# Redesigning a minibinder for Caulobacter CheW

The target is the chemotaxis protein CheW from an unclassified Caulobacter.

Target sequence: MTLADIHVLVRINDGEAALPRQDIAEILPLARLDRPPTAPRALAGFLNLGGVPLPVLRLGVLLGGAVPETDDLYSHIVRLKPSEDRPSVGLLVERVLDAAVTPSAAEPASPDESLNGVIAATLTINGRFVPGLDAQRLLLAEETARLAEMTTAMAERLAEWSAA

Starting binder: MEEIKSLDDLFKYFEEIDAEFISEEKKSENHTIRKYKFAAEFLSEVLENSYTPGQYEDDEGGIYYINKLKISNDEDSFIATLHIEKKEN

Predicted complex (target, then binder):
Amino acid sequence: MTLADIHVLVRINDGEAALPRQDIAEILPLARLDRPPTAPRALAGFLNLGGVPLPVLRLGVLLGGAVPETDDLYSHIVRLKPSEDRPSVGLLVERVLDAAVTPSAAEPASPDESLNGVIAATLTINGRFVPGLDAQRLLLAEETARLAEMTTAMAERLAEWSAA
Amino acid sequence: MEEIKSLDDLFKYFEEIDAEFISEEKKSENHTIRKYKFAAEFLSEVLENSYTPGQYEDDEGGIYYINKLKISNDEDSFIATLHIEKKEN
């Protein structure tokens, strides 16, 4: 009904997921990522945005999937707007499929299907059931804090190399 | 899906989807930023058509167009920001 009803569809884990358009700052092509050796499975690496590192998370892994052996050339990074509790992050997805107006009737996800609230609802889009994601619940508070520490360390590393 | 082979083909593609030309700004002799506003229904096709082979260098000194695309959110549309970079011989 409103502009808030538009969702961007992405492919992950042999399926689809939906992100509300208002959560998205931009969509970037896949580029070289700097991955620290101790990075968790969900962290694909850091994208250098004009000297400022952006942590890029594998959305498929956050939703319970495996780390893929290779990334597709057509993969994209969906950069999310920052929120009060979370700085901006990128989500690596296998494909950005389309933008769709979501039907107003959405069914809340059950606790067993919600992945700790990451899946807020089950949406019906073009006759298919698509999990609607809550960007605010992609990471637990402790994961967000850990990611912030790693991002700071990467920023210091980038500054050292550019100062040389 | 239309195959994009050149910068002119890309601009014609945006015209074909009735995109709104917003601006063009020369940052330098070899770097131009061009922006289009397009309807959300074309999102995946725009992303595919902006991945051009010209991002790989040729050691023989040829001139190449390197198109980098960012998609920004705008109301009920998207804005494509094209970074057009030219290598000099």

All structures and outcomes here are computer predictions, with nothing measured in the lab.

## Round 1: N73F

The binder's Asn73, on strand 4, lay against target Arg21 and hydrogen-bonded to its side chain and backbone. Substituting phenylalanine was expected to hurt badly. No reliable complex emerged, perhaps because this design depended on polar bonds that a phenyl ring cannot make.

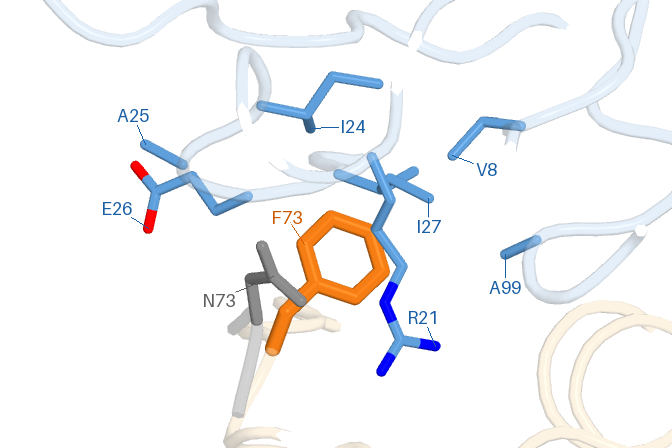
N73F near target Arg21, Ile24 and Ile27, with the old side chain gray, the new one orange and target residues blue. Only one of the repeated predictions is pictured each time, with dashes for its possible hydrogen bonds; only those that persist from model to model count as bonds in the text.

## Round 2: E24K, Y51I, Y56P, F78Y

In the binder, Tyr51 rested on target Pro29 and Tyr74, and Phe78 on target Arg21 and Ala99; Glu24 and Tyr56 had no lasting contacts. Together, the substitutions were expected to hurt severely, leaving the placement uncertain. Proline can disrupt a strand, making Y56P one suspect.

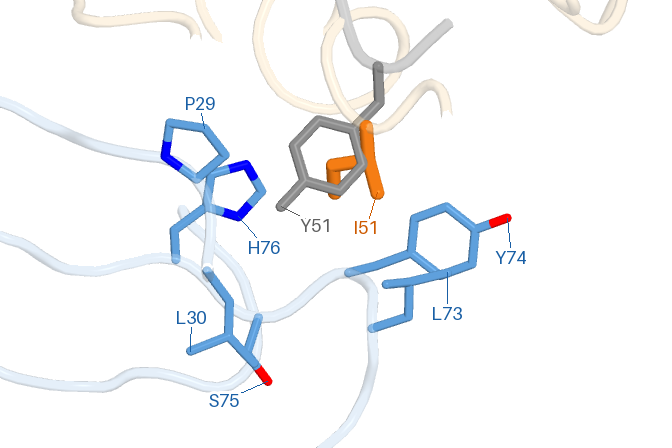
Y51I with target Pro29, Tyr74 and His76.

## Round 3: E41N, S44D, Y51F, F78L

Binder Ser44 hydrogen-bonded to the backbone of target Leu97, and Glu41 grazed target Asp98. Both changed alongside the two packing aromatics, Tyr51 and Phe78. A large predicted loss followed, with no dependable pose. Placing aspartate near the target's Asp98 may have contributed.

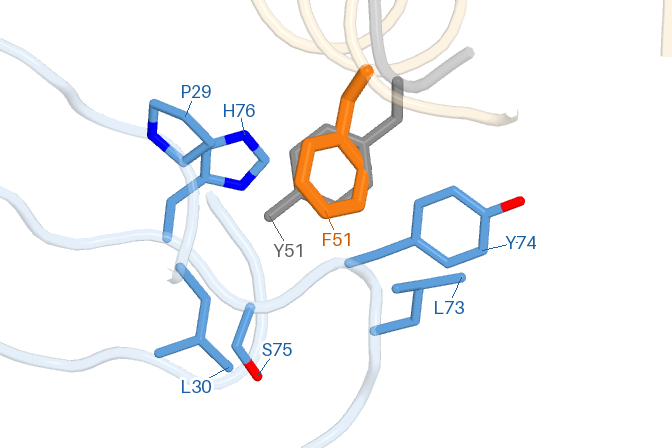
Y51F, overlaid on the earlier pose, with target Pro29 and Tyr74.

## Round 4: Y56F, N73F

This round again replaced Asn73, the binder's link to target Arg21, along with the noncontacting Tyr56. The pair was expected to hurt greatly, and the model could not settle on a complex. N73F alone had done the same, so Y56F evidently offered no rescue.

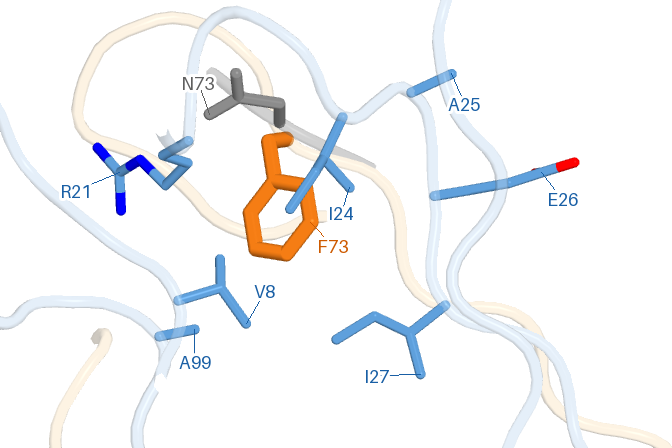
N73F beside target Val8, Arg21 and Ile24.

## Round 5: L47M, E75Y, D76L, F78Q

Binder Leu47 sat against target Ile27, His76 and Val96. Binder Glu75, Asp76 and Phe78 all met target Arg21, Glu75 through a backbone hydrogen bond. Replacing all four was expected to do heavy damage. No trustworthy pose remained, possibly because two hydrophobic contact sites were disturbed at once.

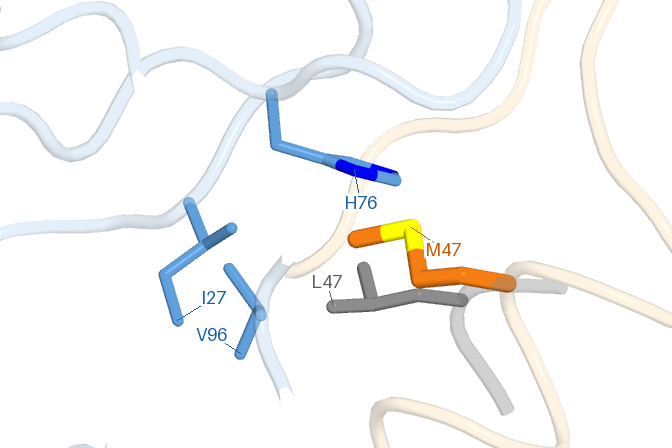
L47M among target Ile27, His76 and Val96.

## Round 6: A40L

Ala40, on the binder's helix 2, only brushed target Ala99. Leucine here was expected to help, and it was carried forward.

The longer side chain reached target Ile6, probably covering hydrophobic surface that alanine had left open. Nearby, binder Leu43 gained packing against target Asp98, and binder Ser44 switched its hydrogen bonding from target Leu97 to Asp98.

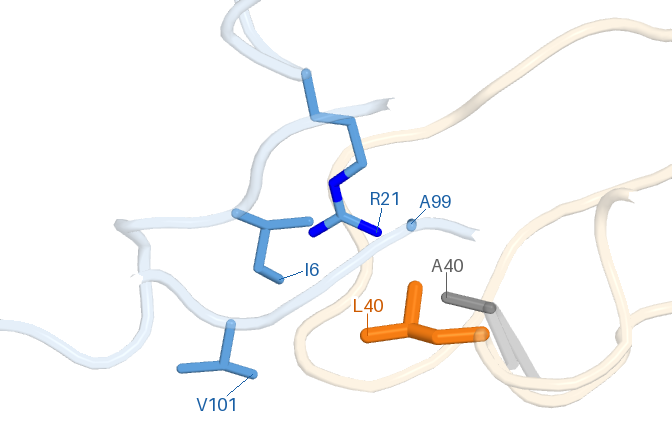
A40L with target Ile6, Ala99 and Val101.

## Round 7: L40G, L43F, E45N, F78Q

Binder Leu43 nestled among target Val8, Ile27, Val96 and Asp98. It changed together with Leu40 (against target Ile6), Glu45 (skimming target Asp98) and Phe78 (against target Arg21 and Ala99). The set was expected to hurt badly relative to the best design so far, and yielded no convincing complex. Glycine both removes packing and tends to destabilize helices, which may partly explain this.

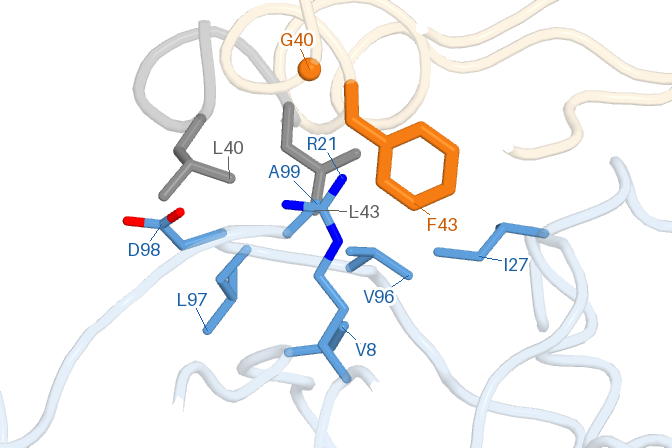
L43F and L40G near target Val8, Ile27 and Val96.

## Round 8: E41Q

The binder's Glu41 made only glancing contact with target Asp98. Glutamine was expected to make little difference and was not kept. The light touch persisted, suggesting that this peripheral charge mattered little.

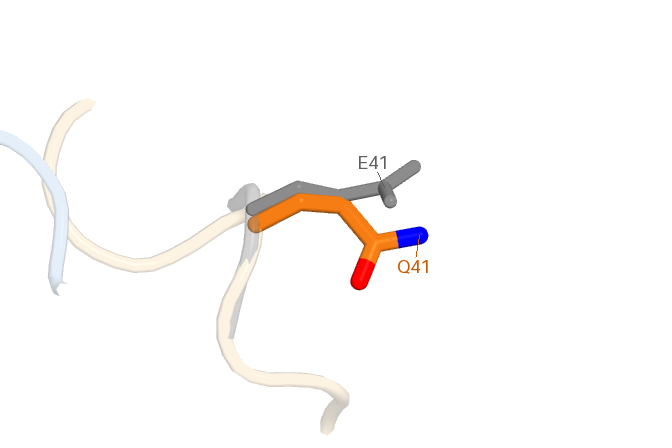
E41Q, with no target residue close enough to draw.

## Round 9: L40I, L43N, L69A, I71V

Binder Ile71 packed against target Ile27, which Leu69 also grazed. Both were shortened, while the helix contacts Leu40 and Leu43 were replaced. Predicted binding suffered greatly, and the pose became unreliable. A polar asparagine facing target Val8, Ile27 and Val96 was a plausible cause, though not an isolated one.

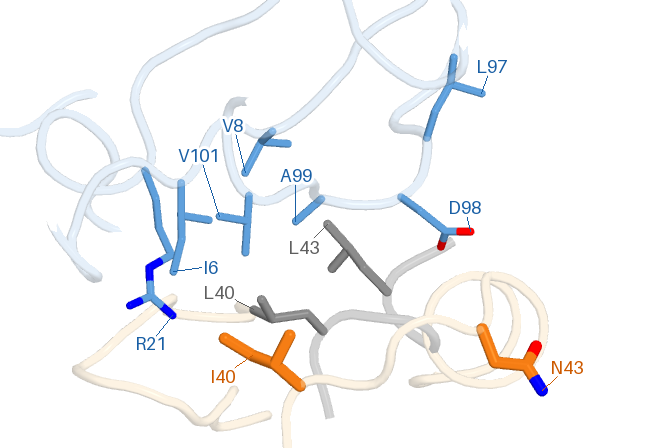
L43N and L40I, overlaid on the earlier pose, with target Ile6, Val8 and Asp98.

## Round 10: L43M, E48A, L69V, F78L

Two binder packing residues, Leu43 and Phe78, changed along with Glu48 and Leu69, which lightly touched target Tyr74 and Ile27 respectively. The combination was expected to hurt sharply. With no credible complex to inspect, the cause stayed unclear, but keeping the packing positions hydrophobic was not enough.

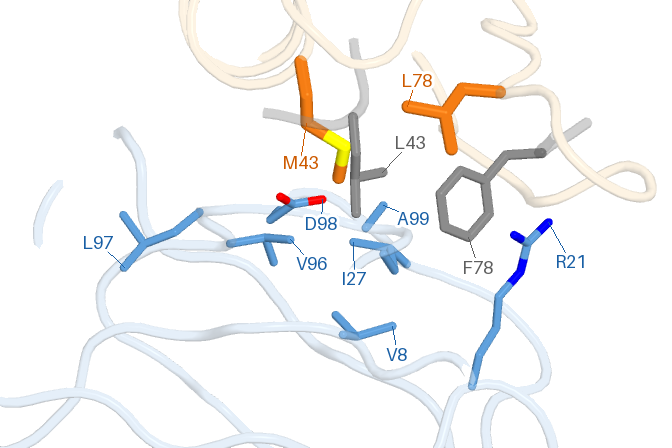
L43M and F78L with target Val8, Ile27 and Ala99.

## Round 11: S72N

Ser72, on the binder's strand 4, had no persistent target contact. Asparagine was expected neither to help nor to hurt, so serine stayed. Backbone hydrogen bonds appeared from binder Asn72 to target Arg21 and from binder Ser44 to target Leu97, yet brought no evident benefit.

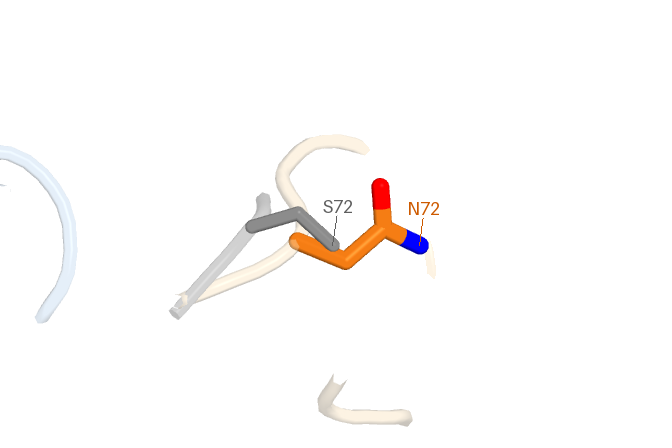
S72N, with no target residue within drawing range.

## Round 12: E41P, K68P, L69R, D74E

Binder Glu41, Lys68 and Leu69 skimmed target Asp98, Pro29 and Ile27 respectively, while Asp74 made a backbone hydrogen bond to target Arg21. These substitutions were expected to hurt and were dropped.

Binder Pro41 reached target Ala100, and new polar links formed to target Ala25 and Glu26. However, the binder lost packing from Leu43 to target Asp98, Ile71 to target Ile27 and Phe78 to target Arg21. The prolines may have distorted the helix and strand.

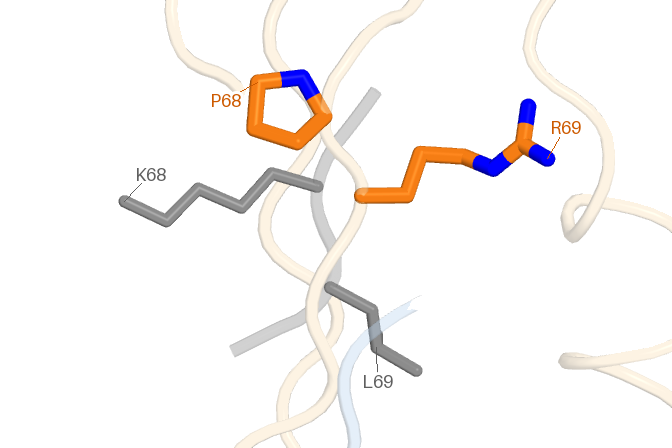
L69R and K68P, with the old binder overlaid on the new pose and no target residue near enough to draw.

## Round 13: L43Q

This time binder Leu43, seated on target Val8, Ile27, Val96 and Asp98, changed alone. Glutamine was expected to hurt severely. The model found no firm placement, probably because this mostly hydrophobic patch offers a polar amide little compensation for leaving water.

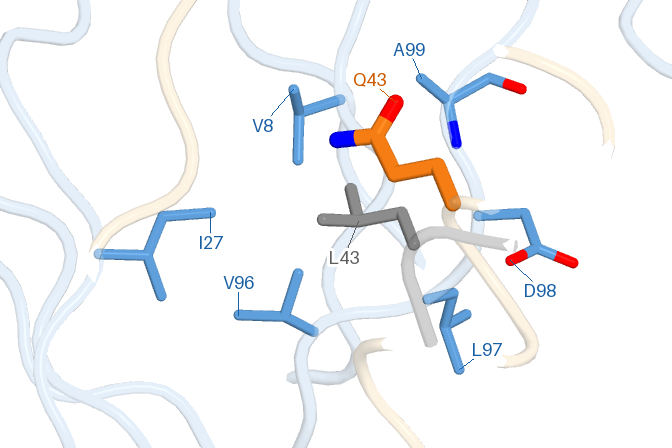
L43Q, overlaid on the earlier pose, with target Val8, Ile27 and Val96.

## Round 14: F78Y

Phe78, on the binder's strand 5, leaned on target Arg21 and Ala99. Adding a hydroxyl left predicted binding about level, and phenylalanine stayed. Tyrosine preserved both contacts, presumably through its similar ring, although binder Leu43 lost its packing on target Val8, and binder Ile71 on target Ile27.

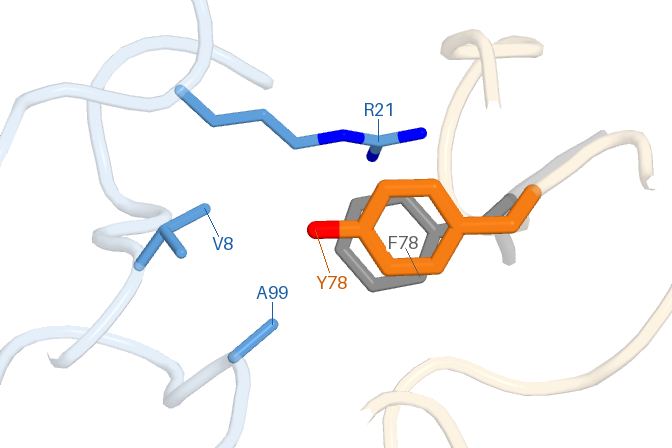
F78Y with target Val8, Arg21 and Ala99.

## Round 15: L43I, S72T

Binder Leu43, on the patch around target Val96, and the noncontacting Ser72 both became beta-branched residues. The pair was expected to help and joined A40L in the best design so far.

Ile43 packed on target Val96, Asp98 and Ala99, while Thr72 brushed target Ala25 and Glu26. Binder Leu40 gained target Ala100, and binder Ser44 moved its hydrogen bonding from target Asp98 to the Val96 backbone. Isoleucine may have reseated the helix, and threonine suits strands, but neither was tested alone.

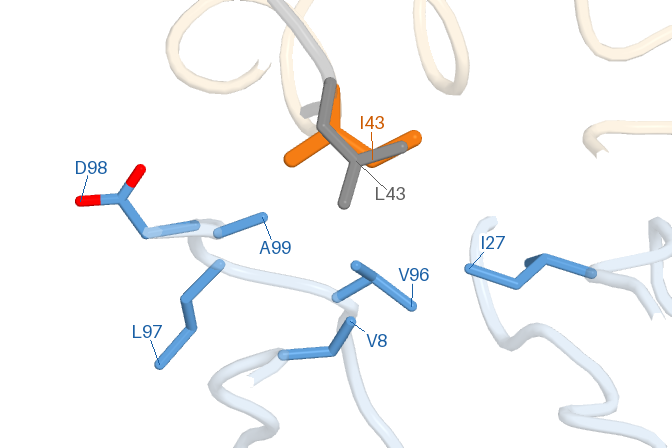
L43I with target Val96, Asp98 and Ala99.

## Round 16: D8K, S50T, P53A, K70S

Of these binder residues, only Lys70 steadily touched the target, lying against Glu26 and Leu28. The four substitutions were expected to help, and all were retained. Ser70 hydrogen-bonded to target Glu26, while the others still made no lasting contact. A short hydroxyl side chain may suit that glutamate, though the credit could lie elsewhere.

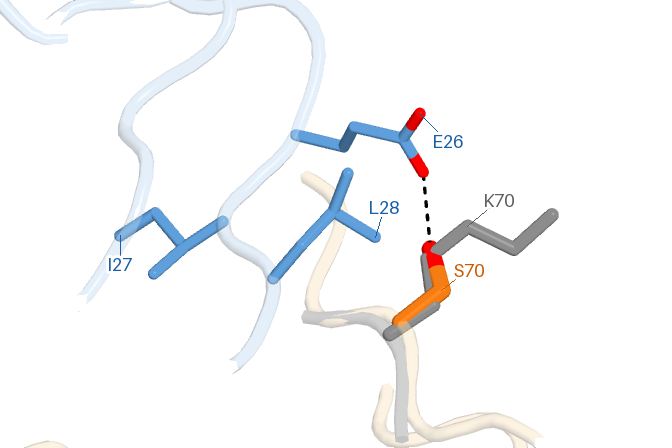
K70S with target Glu26, Ile27 and Leu28.

## Round 17: N73F

Binder Asn73 now lay against target Arg21 and hydrogen-bonded to the backbones of target Arg21 and Ile24. On this background, phenylalanine was expected to help, and it was kept.

The ring packed against target Ile6, Val8, Arg21 and Ile24. Binder Ile43 and Phe78 both gained target Ile27, while losing target Ala99 and Arg21 respectively, and binder Ser77 lost its hydrogen bond to target Arg21. The same substitution had been very costly in round 1. The intervening changes may have secured the binder enough to trade polar bonds for hydrophobic burial.

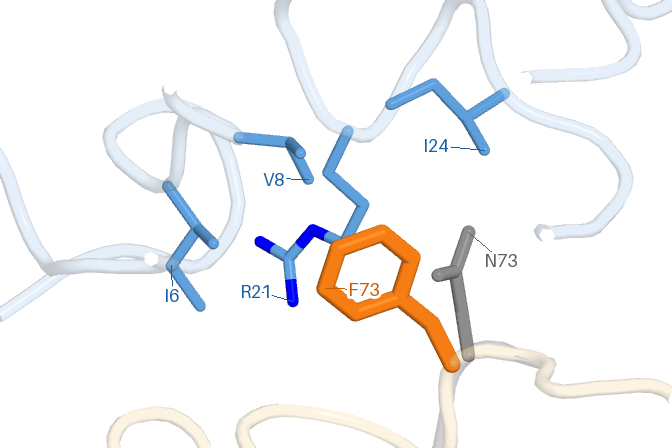
N73F with target Ile6, Val8, Arg21 and Ile24.

## Round 18: E41K, S44A

Binder Glu41 grazed target Asp98 and Ala99, while Ser44 touched target Leu97 and hydrogen-bonded to the target's Val96 backbone. The pair was expected to have little effect and was not adopted. Lys41 remained peripheral, and Ala44 kept the Leu97 contact without the hydrogen bond, suggesting that bond was dispensable.

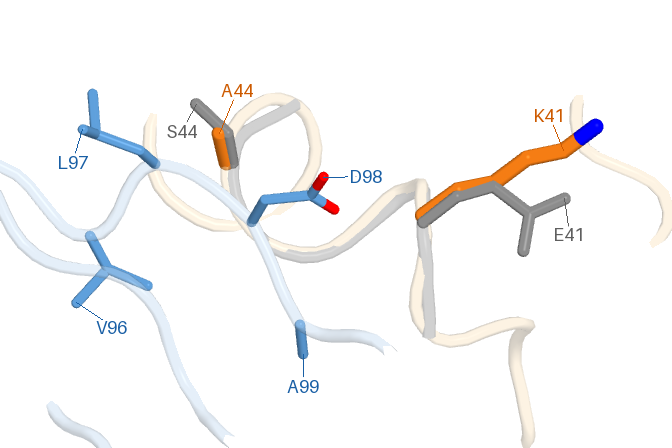
S44A and E41K beside target Val96, Leu97, Asp98 and Ala99.

## The resulting design

The best design overall came from round 17 and carried D8K, A40L, L43I, S50T, P53A, K70S, S72T and N73F. It was predicted to bind far better than the starting design, with a confidently modelled interface.

Final binder: MEEIKSLKDLFKYFEEIDAEFISEEKKSENHTIRKYKFALEFISEVLENTYTAGQYEDDEGGIYYINKLSITFDEDSFIATLHIEKKEN

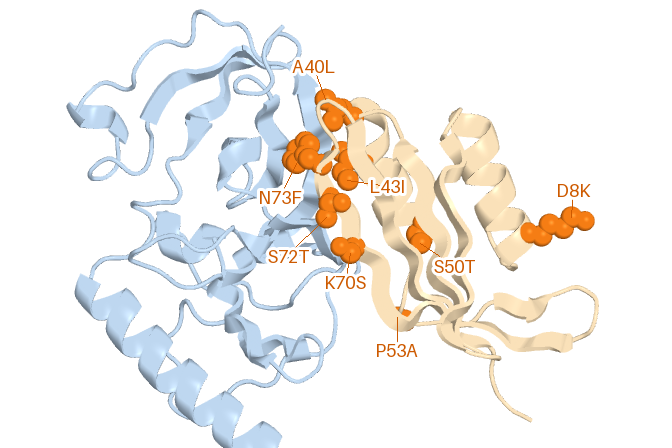
The final complex, with the target pale blue, the binder pale orange and side chains that differ from the start as orange spheres.

## What CheW wants from a binder

The predictions favored hydrophobic coverage of target Ile6, Val8, Ile27, Val96 and Ala99. On the binder's helix, that meant leucine at 40, isoleucine or leucine at 43, and leucine at 47, with a small residue at 44 against target Leu97.

Along the binder's strand 4, Leu69 packed on target Pro29, Ile71 paired backbone to backbone with target Ile27, and the hydroxyl-bearing Ser70 and Thr72 met target Glu26. An aromatic ring suited binder position 78, and the binder's Glu75 held target Arg21 through a backbone hydrogen bond. Phenylalanine at 73 was favored only after the other substitutions were in place, so its value depended on context.

The clearest thing to avoid was a polar side chain at binder position 43. Variants that put proline or glycine into helices or strands, or replaced the ring at 78, also fared poorly in the predictions, though always alongside other substitutions. Changing the charge at peripheral position 41 offered no predicted gain.